# Substitutions in a minibinder against a DUF192 domain-containing protein

The target is a DUF192 domain-containing protein from an unclassified member of the Acidobacteriota, and the sequence used may be one domain of it.

Target sequence: MQVNHSEPGRRCFAVRNRSRGTALAEDVRLADTPRARLVGLLTETALESGEGLWIYPTQAIHTFGLRFPIDVAFLDRSRRVKRVYHRLVPYRWTRLVWSAQSVLELPVGVLARTGTEVGDELEFSLREELPVPEENETEKHDFALLTKASE

The 76-residue starting minibinder: EPLTAAQFSRIALTAIYAFQRQSDDEEEEDRLTEILREVFKEAFARGATREETKAELKRRLRENGLDEVADALDEI

Predicted complex (target, then binder):
């Protein structure tokens, strides 16, 4: 088994809307390496309830090759929401959000259900670092061929 | 070597960033979106390499008046 020894344990965050007093997600993973940011959710078949992906740093995203729609919130350095997309479908992309430093990707409906709007401040709480799974189980490489587009 | 997720994302984002530096036109935005969609779907279907995918994308971009976006892909 080859473990990517340059990657520490994967951090997991709970995210709340501090402005509204609502919980957005309990298991948000951080994508803060060049490869993790580029891969995003492309190797996933779904986001489960309570999950999310926090991509840092970034000012734009795309959904080319994504297998499911997502809710998106762009955040500035103070984790204040600068732009939202509800139900961003696959094969789209976003304009640059110049004031953004990161983006939070969530299951569809979370932004509406939590009342999350532009201007709201989000609070990230580190829950626990999780061990990185074995890389040679090919979960991270199941998407390497990206042949799902020929469905 | 077929295109990986990271490689394809870098190509897509490079095109997107280059486009936005030069255009706010919604028709051009739709055109870029369709070009990216068609090129990537074809690349995935036949297992195209990174270089084959870049070449096809550049060709379609130039055919559609998005030459500066195509030129940006030479940087990666």
């Amino acid at each position: 088994m080859q473990v990517n020894h340059s990657e520490p344990g994967r951090r997991c965050f709970a995210v709340r809307n501090r402005s509204r007093g609502t919980a957005l997600a309990e298991d948000v993973r951080l994508a803060d390496t060049p490869r993790a940011r580029l891969v995003g959710l492309l190797t996933e078949t779904a986001l489960e309830s309570g999950e999310g992906l926090w991509i840092y740093p970034t000012q734009a995203i795309h959904t080319f090759g994504l297998r499911f729609p997502i809710d998106v919130a762009f955040l500035d350095r103070s984790r204040r929401v600068k732009r939202v997309y509800h139900r961003l479908v696959p094969y789209r992309w976003t304009r640059l959000v110049w004031s953004a430093q990161s983006v939070l990707e969530l299951p569809v409906g979370v932004l509406a259900r939590t009342g999350t709007e532009v201007g709201d401040e989000l609070e990230f709480s580190l829950r626990e670092e999780l061990p990185v799974p074995e890389e040679n189980e090919t979960e991270k490489h199941d998407f390497a061929l990206l042949t799902k587009a020929s469905e | 070597e077929p295109l990986t997720a990271a490689q394809f994302s870098r190509i897509a984002l490079t095109a997107i960033y280059a486009f936005q530096r030069q255009s706010d036109d919604e028709e051009e935005e739709d055109r870029l979106t369709e070009i990216l969609r068609e090129v990537f779907k074809e690349a995935f279907a036949r297992g195209a390499t990174r270089e084959e995918t870049k070449a096809e994308l550049k060709r379609r971009l130039r055919e559609n008046g998005l030459d500066e976006v195509a030129d940006a892909l030479d940087e990666i």

The site consists mostly of target loops, including L42, Q59 to H62, F64, G65 and Y91 to L96, together with helical R35, L38 and V39. The binder meets it mainly through helices 1 and 2. All structures and effects here are computed by prediction, not measured in an assay. Each design is compared with the template, the best design up to that point.

## A6→L

Binder A6, in helix 1, rests against target L38. Binding is predicted to be diminished by A6→L. The leucine still meets L38, while binder F8 loses target L42 and binder F40 gains target Y91. The added bulk appears to bring no useful packing.

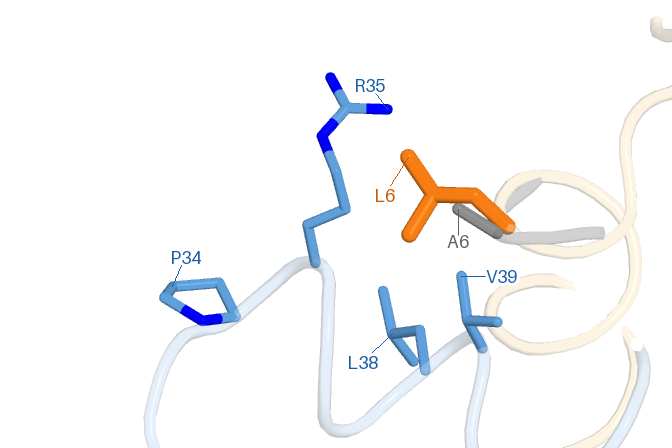
A6→L beside target R35, L38 and V39, with the old side chain gray, the new one orange and target residues blue. These views use one predicted model apiece and draw its polar contacts as dashes; only those that persist from model to model count as bonds in the text.

## Q20→V

Binder Q20, in helix 1, lies against target W93, R95 and L96 and hydrogen-bonds to the backbone of T94 and L96. The predicted outcome of Q20→V is a large loss of binding. No reliable complex emerges. Valine lacks glutamine's reach and its amide, which probably anchors the helix to this loop.

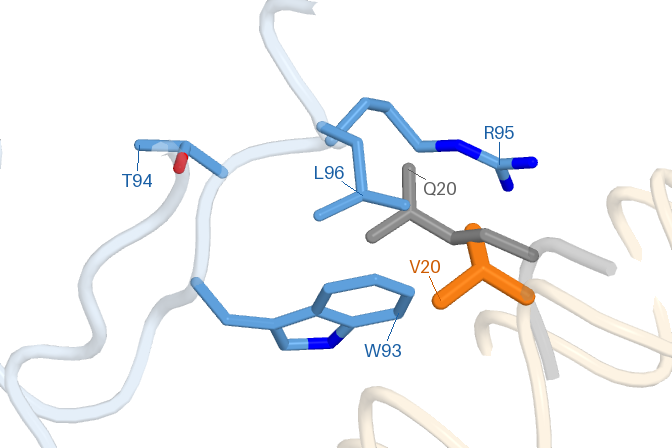
Q20→V with target W93, T94, R95 and L96.

## A48→L

Binder A48 sits in a loop and has no persistent contact with the target. The A48→L variant, modelled in complex with the target, is seemingly a stronger binder, and becomes the template. The leucine also stays clear of the target, and binder F8 loses target L42. The contacts do not explain the gain.

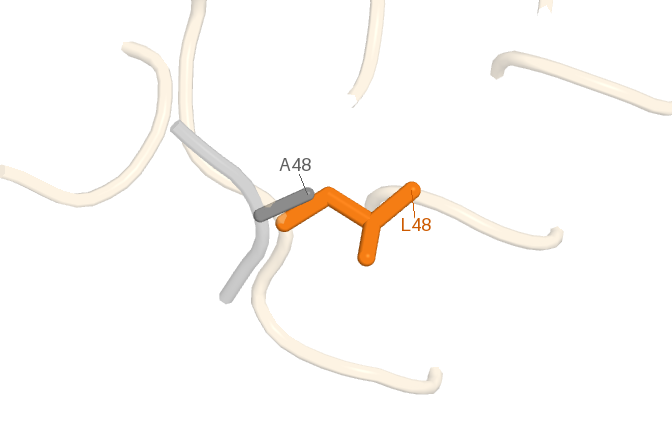
A48→L, with no target residue near enough to draw.

## T33→Y

Binder T33, in helix 2, touches target W93 and hydrogen-bonds to it. The T33→Y variant shows sharply reduced predicted binding. It cannot be placed on the target with confidence. Tyrosine carries its hydroxyl much farther out than threonine does, so it probably cannot preserve the bond, and its ring may crowd W93.

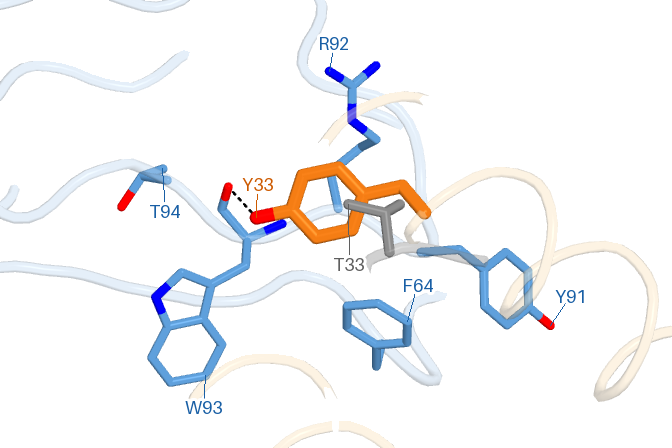
T33→Y with target F64, Y91, W93 and T94.

## S9→N + R37→V

Binder S9, in helix 1, nestles against target L38 and H62, hydrogen-bonding to H62 and the L38 backbone. Binder R37, in helix 2, contacts target Y91 near the like-charged R92. Predicted binding is greatly diminished by the pair, and no dependable pose results. Either a disturbed serine site or the missing arginine could be responsible.

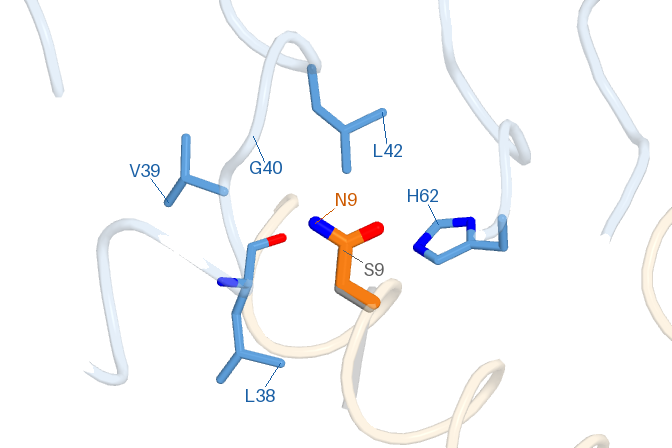
S9→N laid onto the template's pose, with target L38, V39, L42 and H62.

## R37→V

Alone, this substitution replaces the binder arginine that lies against target Y91 and near R92. The computed outcome is a loss of binding. Valine contacts target F64 and Y91, but binder K41 loses Y91. Arginine's long side chain may be worth more than relief from charge repulsion. The loss is milder than with the pair, implicating S9→N in that result.

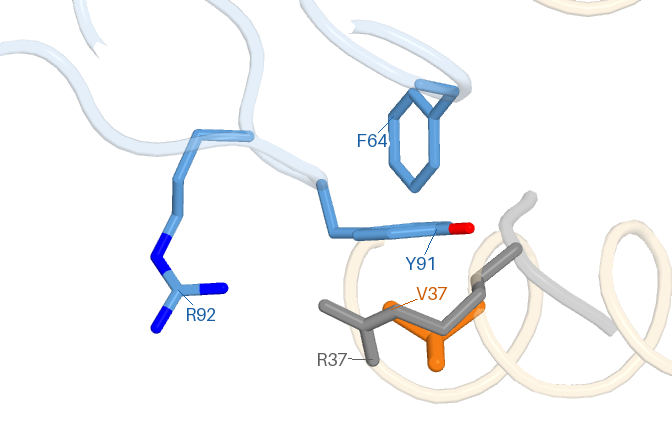
R37→V with target F64, Y91 and R92.

## L13→I

Binder L13, in helix 1, fits against target I61 and H62. Modelled with the target, the L13→I variant is seemingly a weaker binder. Isoleucine only grazes target A60, and binder S9 no longer packs against H62. Branching nearer the backbone likely puts the same hydrophobic volume in a less useful place.

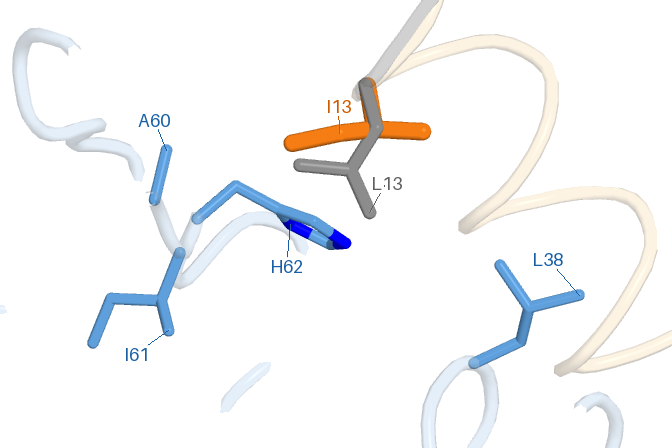
L13→I with target L38, A60, I61 and H62.

## S9→Y

Tyrosine replaces the binder serine that bonds to target H62 and the L38 backbone. The variant shows far poorer predicted binding, and its placement is uncertain. A hydroxyl is retained, but on a ring that is probably too large for this space.

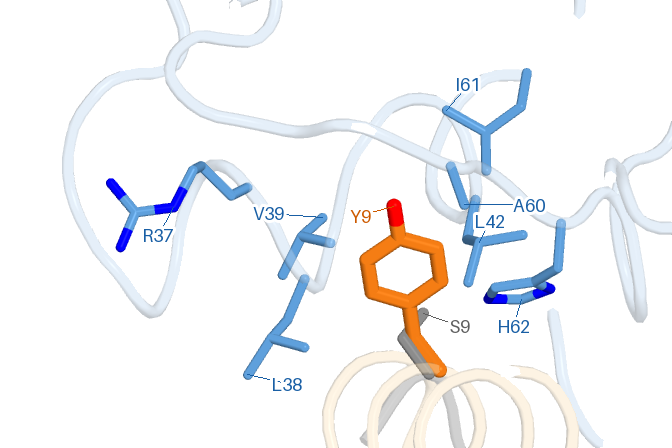
S9→Y superposed on the template's pose, with target L38, L42, I61 and H62.

## A12→G

Binder A12, in helix 1, makes marginal contact with target H62. Binding is predicted to be strongly diminished by A12→G. Glycine just brushes target W93. Binder A6 loses target L38, S9 loses its packing on H62, and S23 loses its backbone bond to target R95. Removing the methyl group may both leave a gap and loosen the helix.

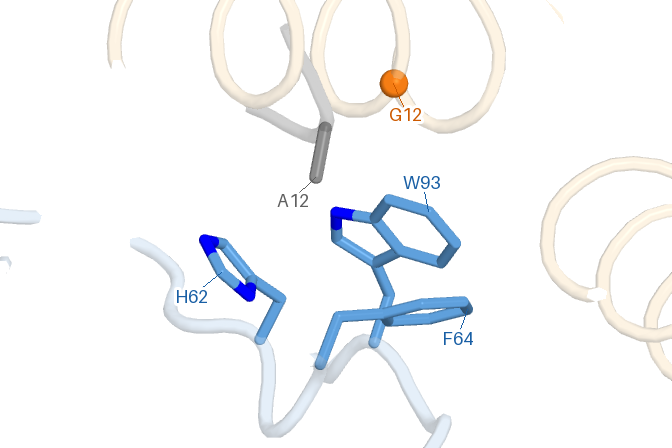
A12→G with target H62, F64 and W93.

## L36→I

Binder L36, in helix 2, presses against target F64. The predicted outcome of L36→I is a large loss of binding. Isoleucine keeps that contact and binder R37 also reaches F64, so the contacts do not account for the loss. A β-branched side chain may suit the helix or the aromatic surface less well.

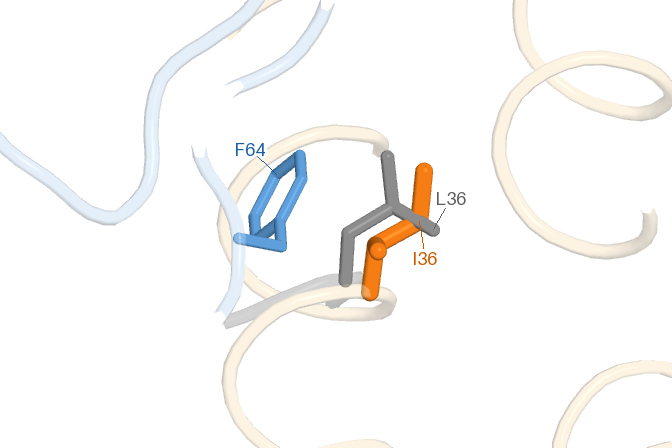
L36→I with target F64.

## F8→Y + F19→H

In helix 1, binder F8 contacts target F64 and binder F19 contacts target W93. The modelled double variant is seemingly a weaker binder. Histidine stays on W93, but tyrosine has no consistent partner. Binder A6, L13 and S23 also lose contacts with target L38, I61 and R95, respectively. Greater polarity may suit these aromatic surfaces poorly, though neither substitution is isolated.

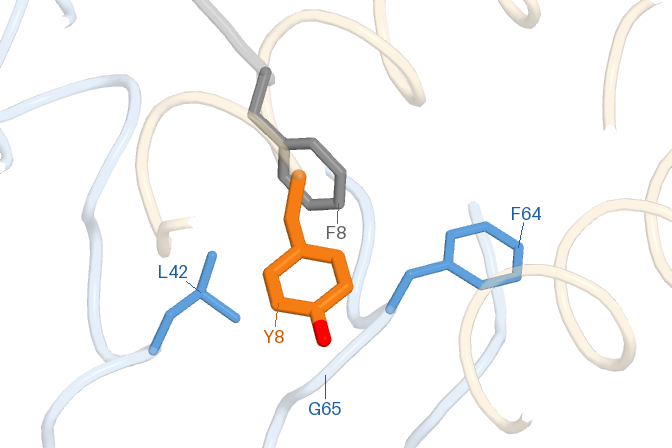
F8→Y with target L42, F64 and G65.

## S9→H

Histidine takes the place of binder S9, between target L38 and H62. The variant shows much weaker predicted binding and yields no trustworthy pose. Histidine can form hydrogen bonds, but its ring is unlikely to reproduce the short-range geometry of serine.

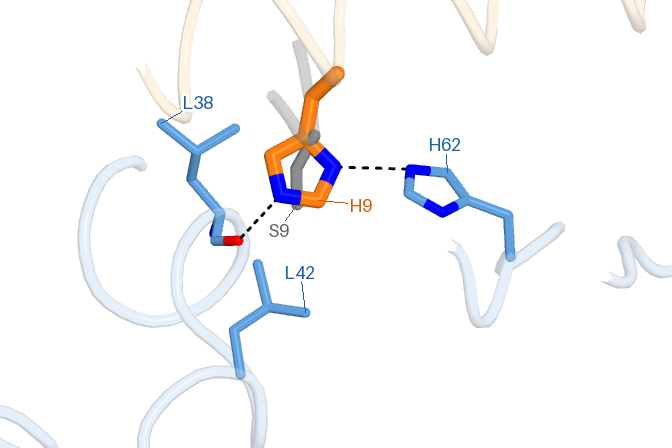
S9→H with target L38, L42 and H62.

## A12→V + E29→S

Binder A12 lightly touches target H62, while binder E29, in helix 2, contacts target W93 and forms a salt bridge with R95. Predicted binding is enhanced by the pair, and both substitutions enter the template.

Valine packs against target H62 and F64, serine retains W93, and binder R37 gains F64. Binder E29 and D24 both lose their salt bridges to R95, binder F40 loses F64, and binder K41 loses target Y91. Fuller packing at position 12 would agree with the glycine result, but the gain cannot be assigned to either substitution alone.

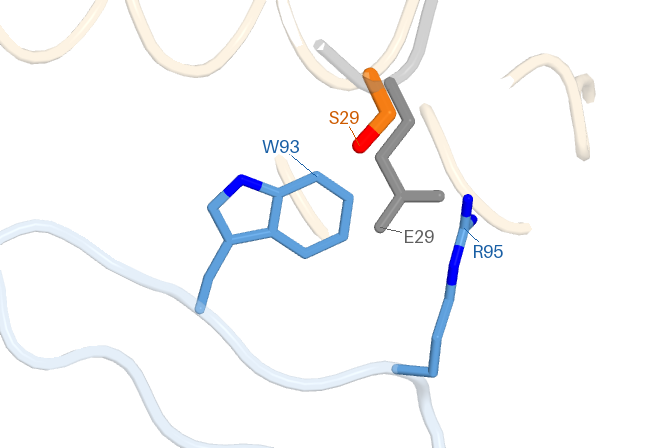
E29→S with target W93 and R95.

## S23→N

Binder S23, in a loop, now makes only glancing contact with target R95. The computed outcome of S23→N is no real change in binding, and the template is kept. Asparagine has no lasting target contact, suggesting that this peripheral side chain contributes little.

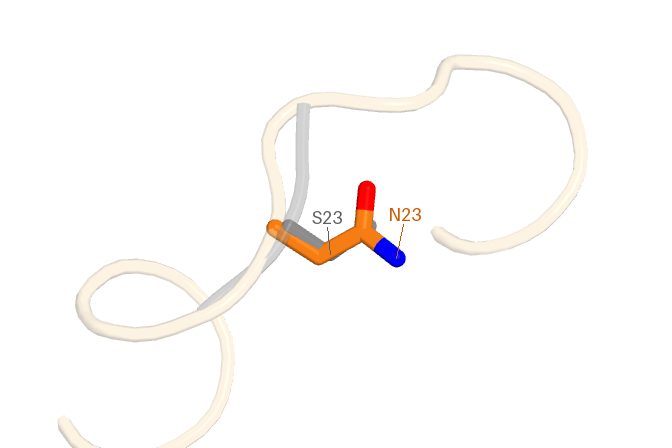
S23→N, with no target residue within drawing range.

## T33→A

Alanine removes the hydroxyl with which binder T33 bonds to target W93. In the modelled complex, the variant is seemingly a far weaker binder. Alanine only skims target F64 and W93. Binder R37 loses F64 and a bond to the target Y91 backbone, and binder F40 loses target G65. Together with the tyrosine result, this suggests a need for a compact hydrogen-bonding group.

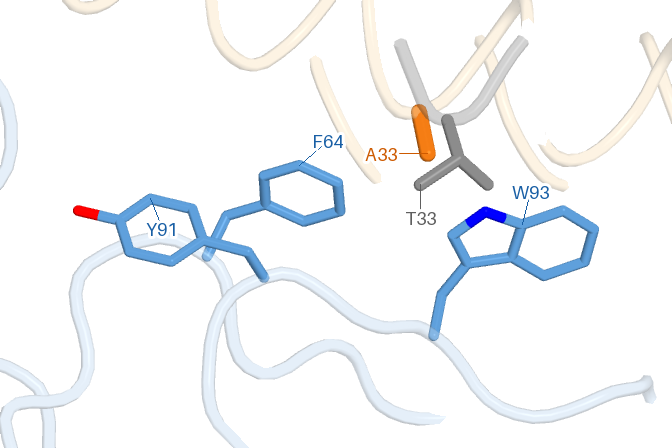
T33→A with target F64, Y91 and W93.

## S9→D

Aspartate introduces a charge where binder S9 bonds to target H62 and the L38 backbone. The variant shows greatly reduced predicted binding. It still touches and bonds to H62, but loses L38 entirely. Binder A6 also loses L38, and binder R37 loses target F64 and its bond to Y91. A carboxylate cannot donate a hydrogen bond to a backbone carbonyl, as the serine probably does.

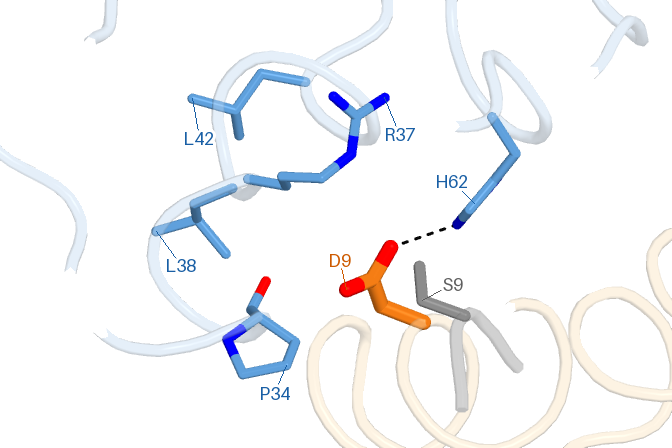
S9→D with target L38, L42 and H62.

## S9→M

Methionine puts a flexible, nonpolar chain in place of the binder serine held by target L38 and H62. Binding is predicted to be severely diminished, and no convincing pose is found. Flexibility apparently cannot compensate for extra length and a missing hydroxyl.

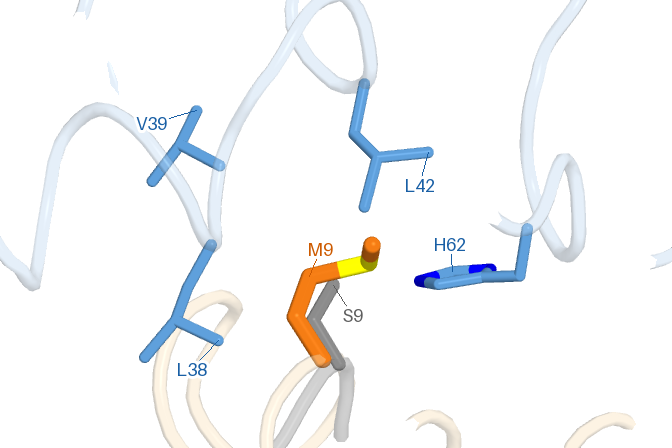
S9→M overlaid on the template's pose, with target L38, V39, L42 and H62.

## A5→L

Binder A5, near the start of helix 1, contacts target L42. The predicted outcome of A5→L is a gain in binding, and the substitution is carried forward. Leucine keeps the L42 contact and the binder shifts on the target. A larger hydrophobic surface may cover L42 better, although the shift could also contribute.

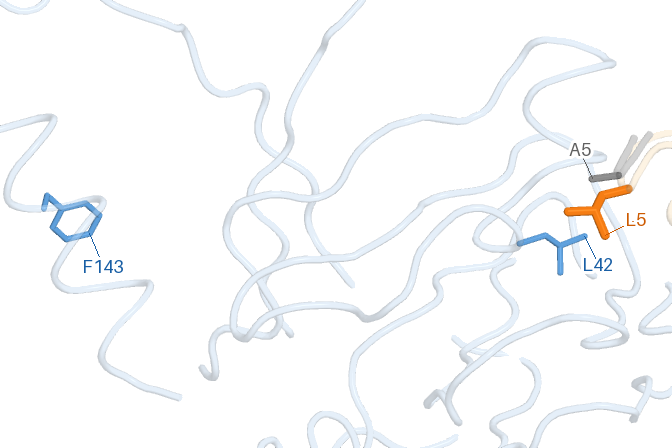
A5→L with target L42 and F143.

## S9→A + I16→L

Binder S9 bonds to target H62 and the L38 backbone, and binder I16, in helix 1, lies against target W93. The double variant, modelled with the target, is seemingly a much weaker binder. Alanine retains only packing on L38, leucine meets H62 and W93, and the pose moves. Binder L13 loses target I61, Y17 loses its packing on target A60, and Q20 loses its bond to target T94. The missing hydroxyl fits the other position 9 results, but I16→L may share responsibility.

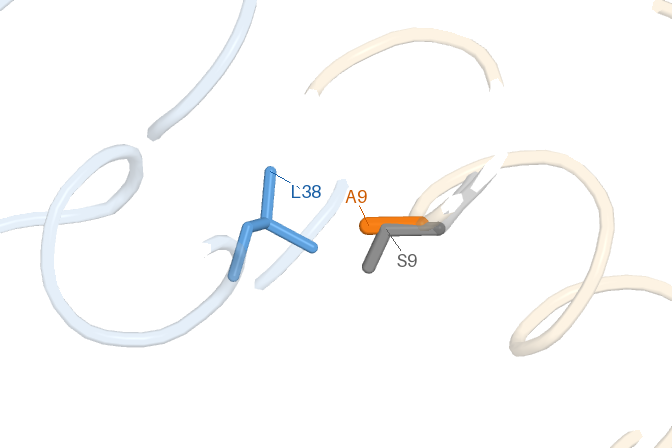
S9→A with target L38, the earlier binder laid onto the new pose.

## The best design

The best design carries A5→L + A12→V + E29→S + A48→L. Its interface is modelled with confidence, and it is predicted to bind far better than the starting design.

Its sequence: EPLTLAQFSRIVLTAIYAFQRQSDDEEESDRLTEILREVFKEAFARGLTREETKAELKRRLRENGLDEVADALDEI

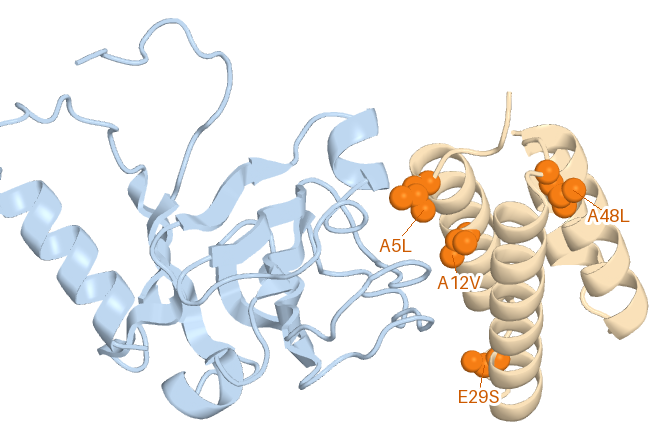
The whole complex, with the target pale blue, the binder pale orange and side chains that differ from the start as orange spheres.

## What the target wants from a binder

The predictions favor precisely placed polar groups within a largely hydrophobic interface. Binder position 9 needs serine's small size and hydroxyl to bridge target H62 and the L38 backbone. Position 20 favors glutamine, which reaches the target backbone at T94 and L96, and position 33 favors threonine bonded to target W93.

Around these, the models prefer leucine at binder position 5 against target L42, at 13 against I61 and H62, and at 36 against F64. Arginine at 37 outperforms valine beside target Y91, despite the nearby R92. Valine at 12 and serine at 29 are supported only together, as are the phenylalanines at 8 and 19. Leucine at 48 helps without an evident contact, and salt bridges to target R95 appear dispensable.

The predictions argue against replacing the hydrogen-bonding side chains at binder positions 9, 20 and 33, and against glycine at 12, leucine at 6, or isoleucine at 13 or 36.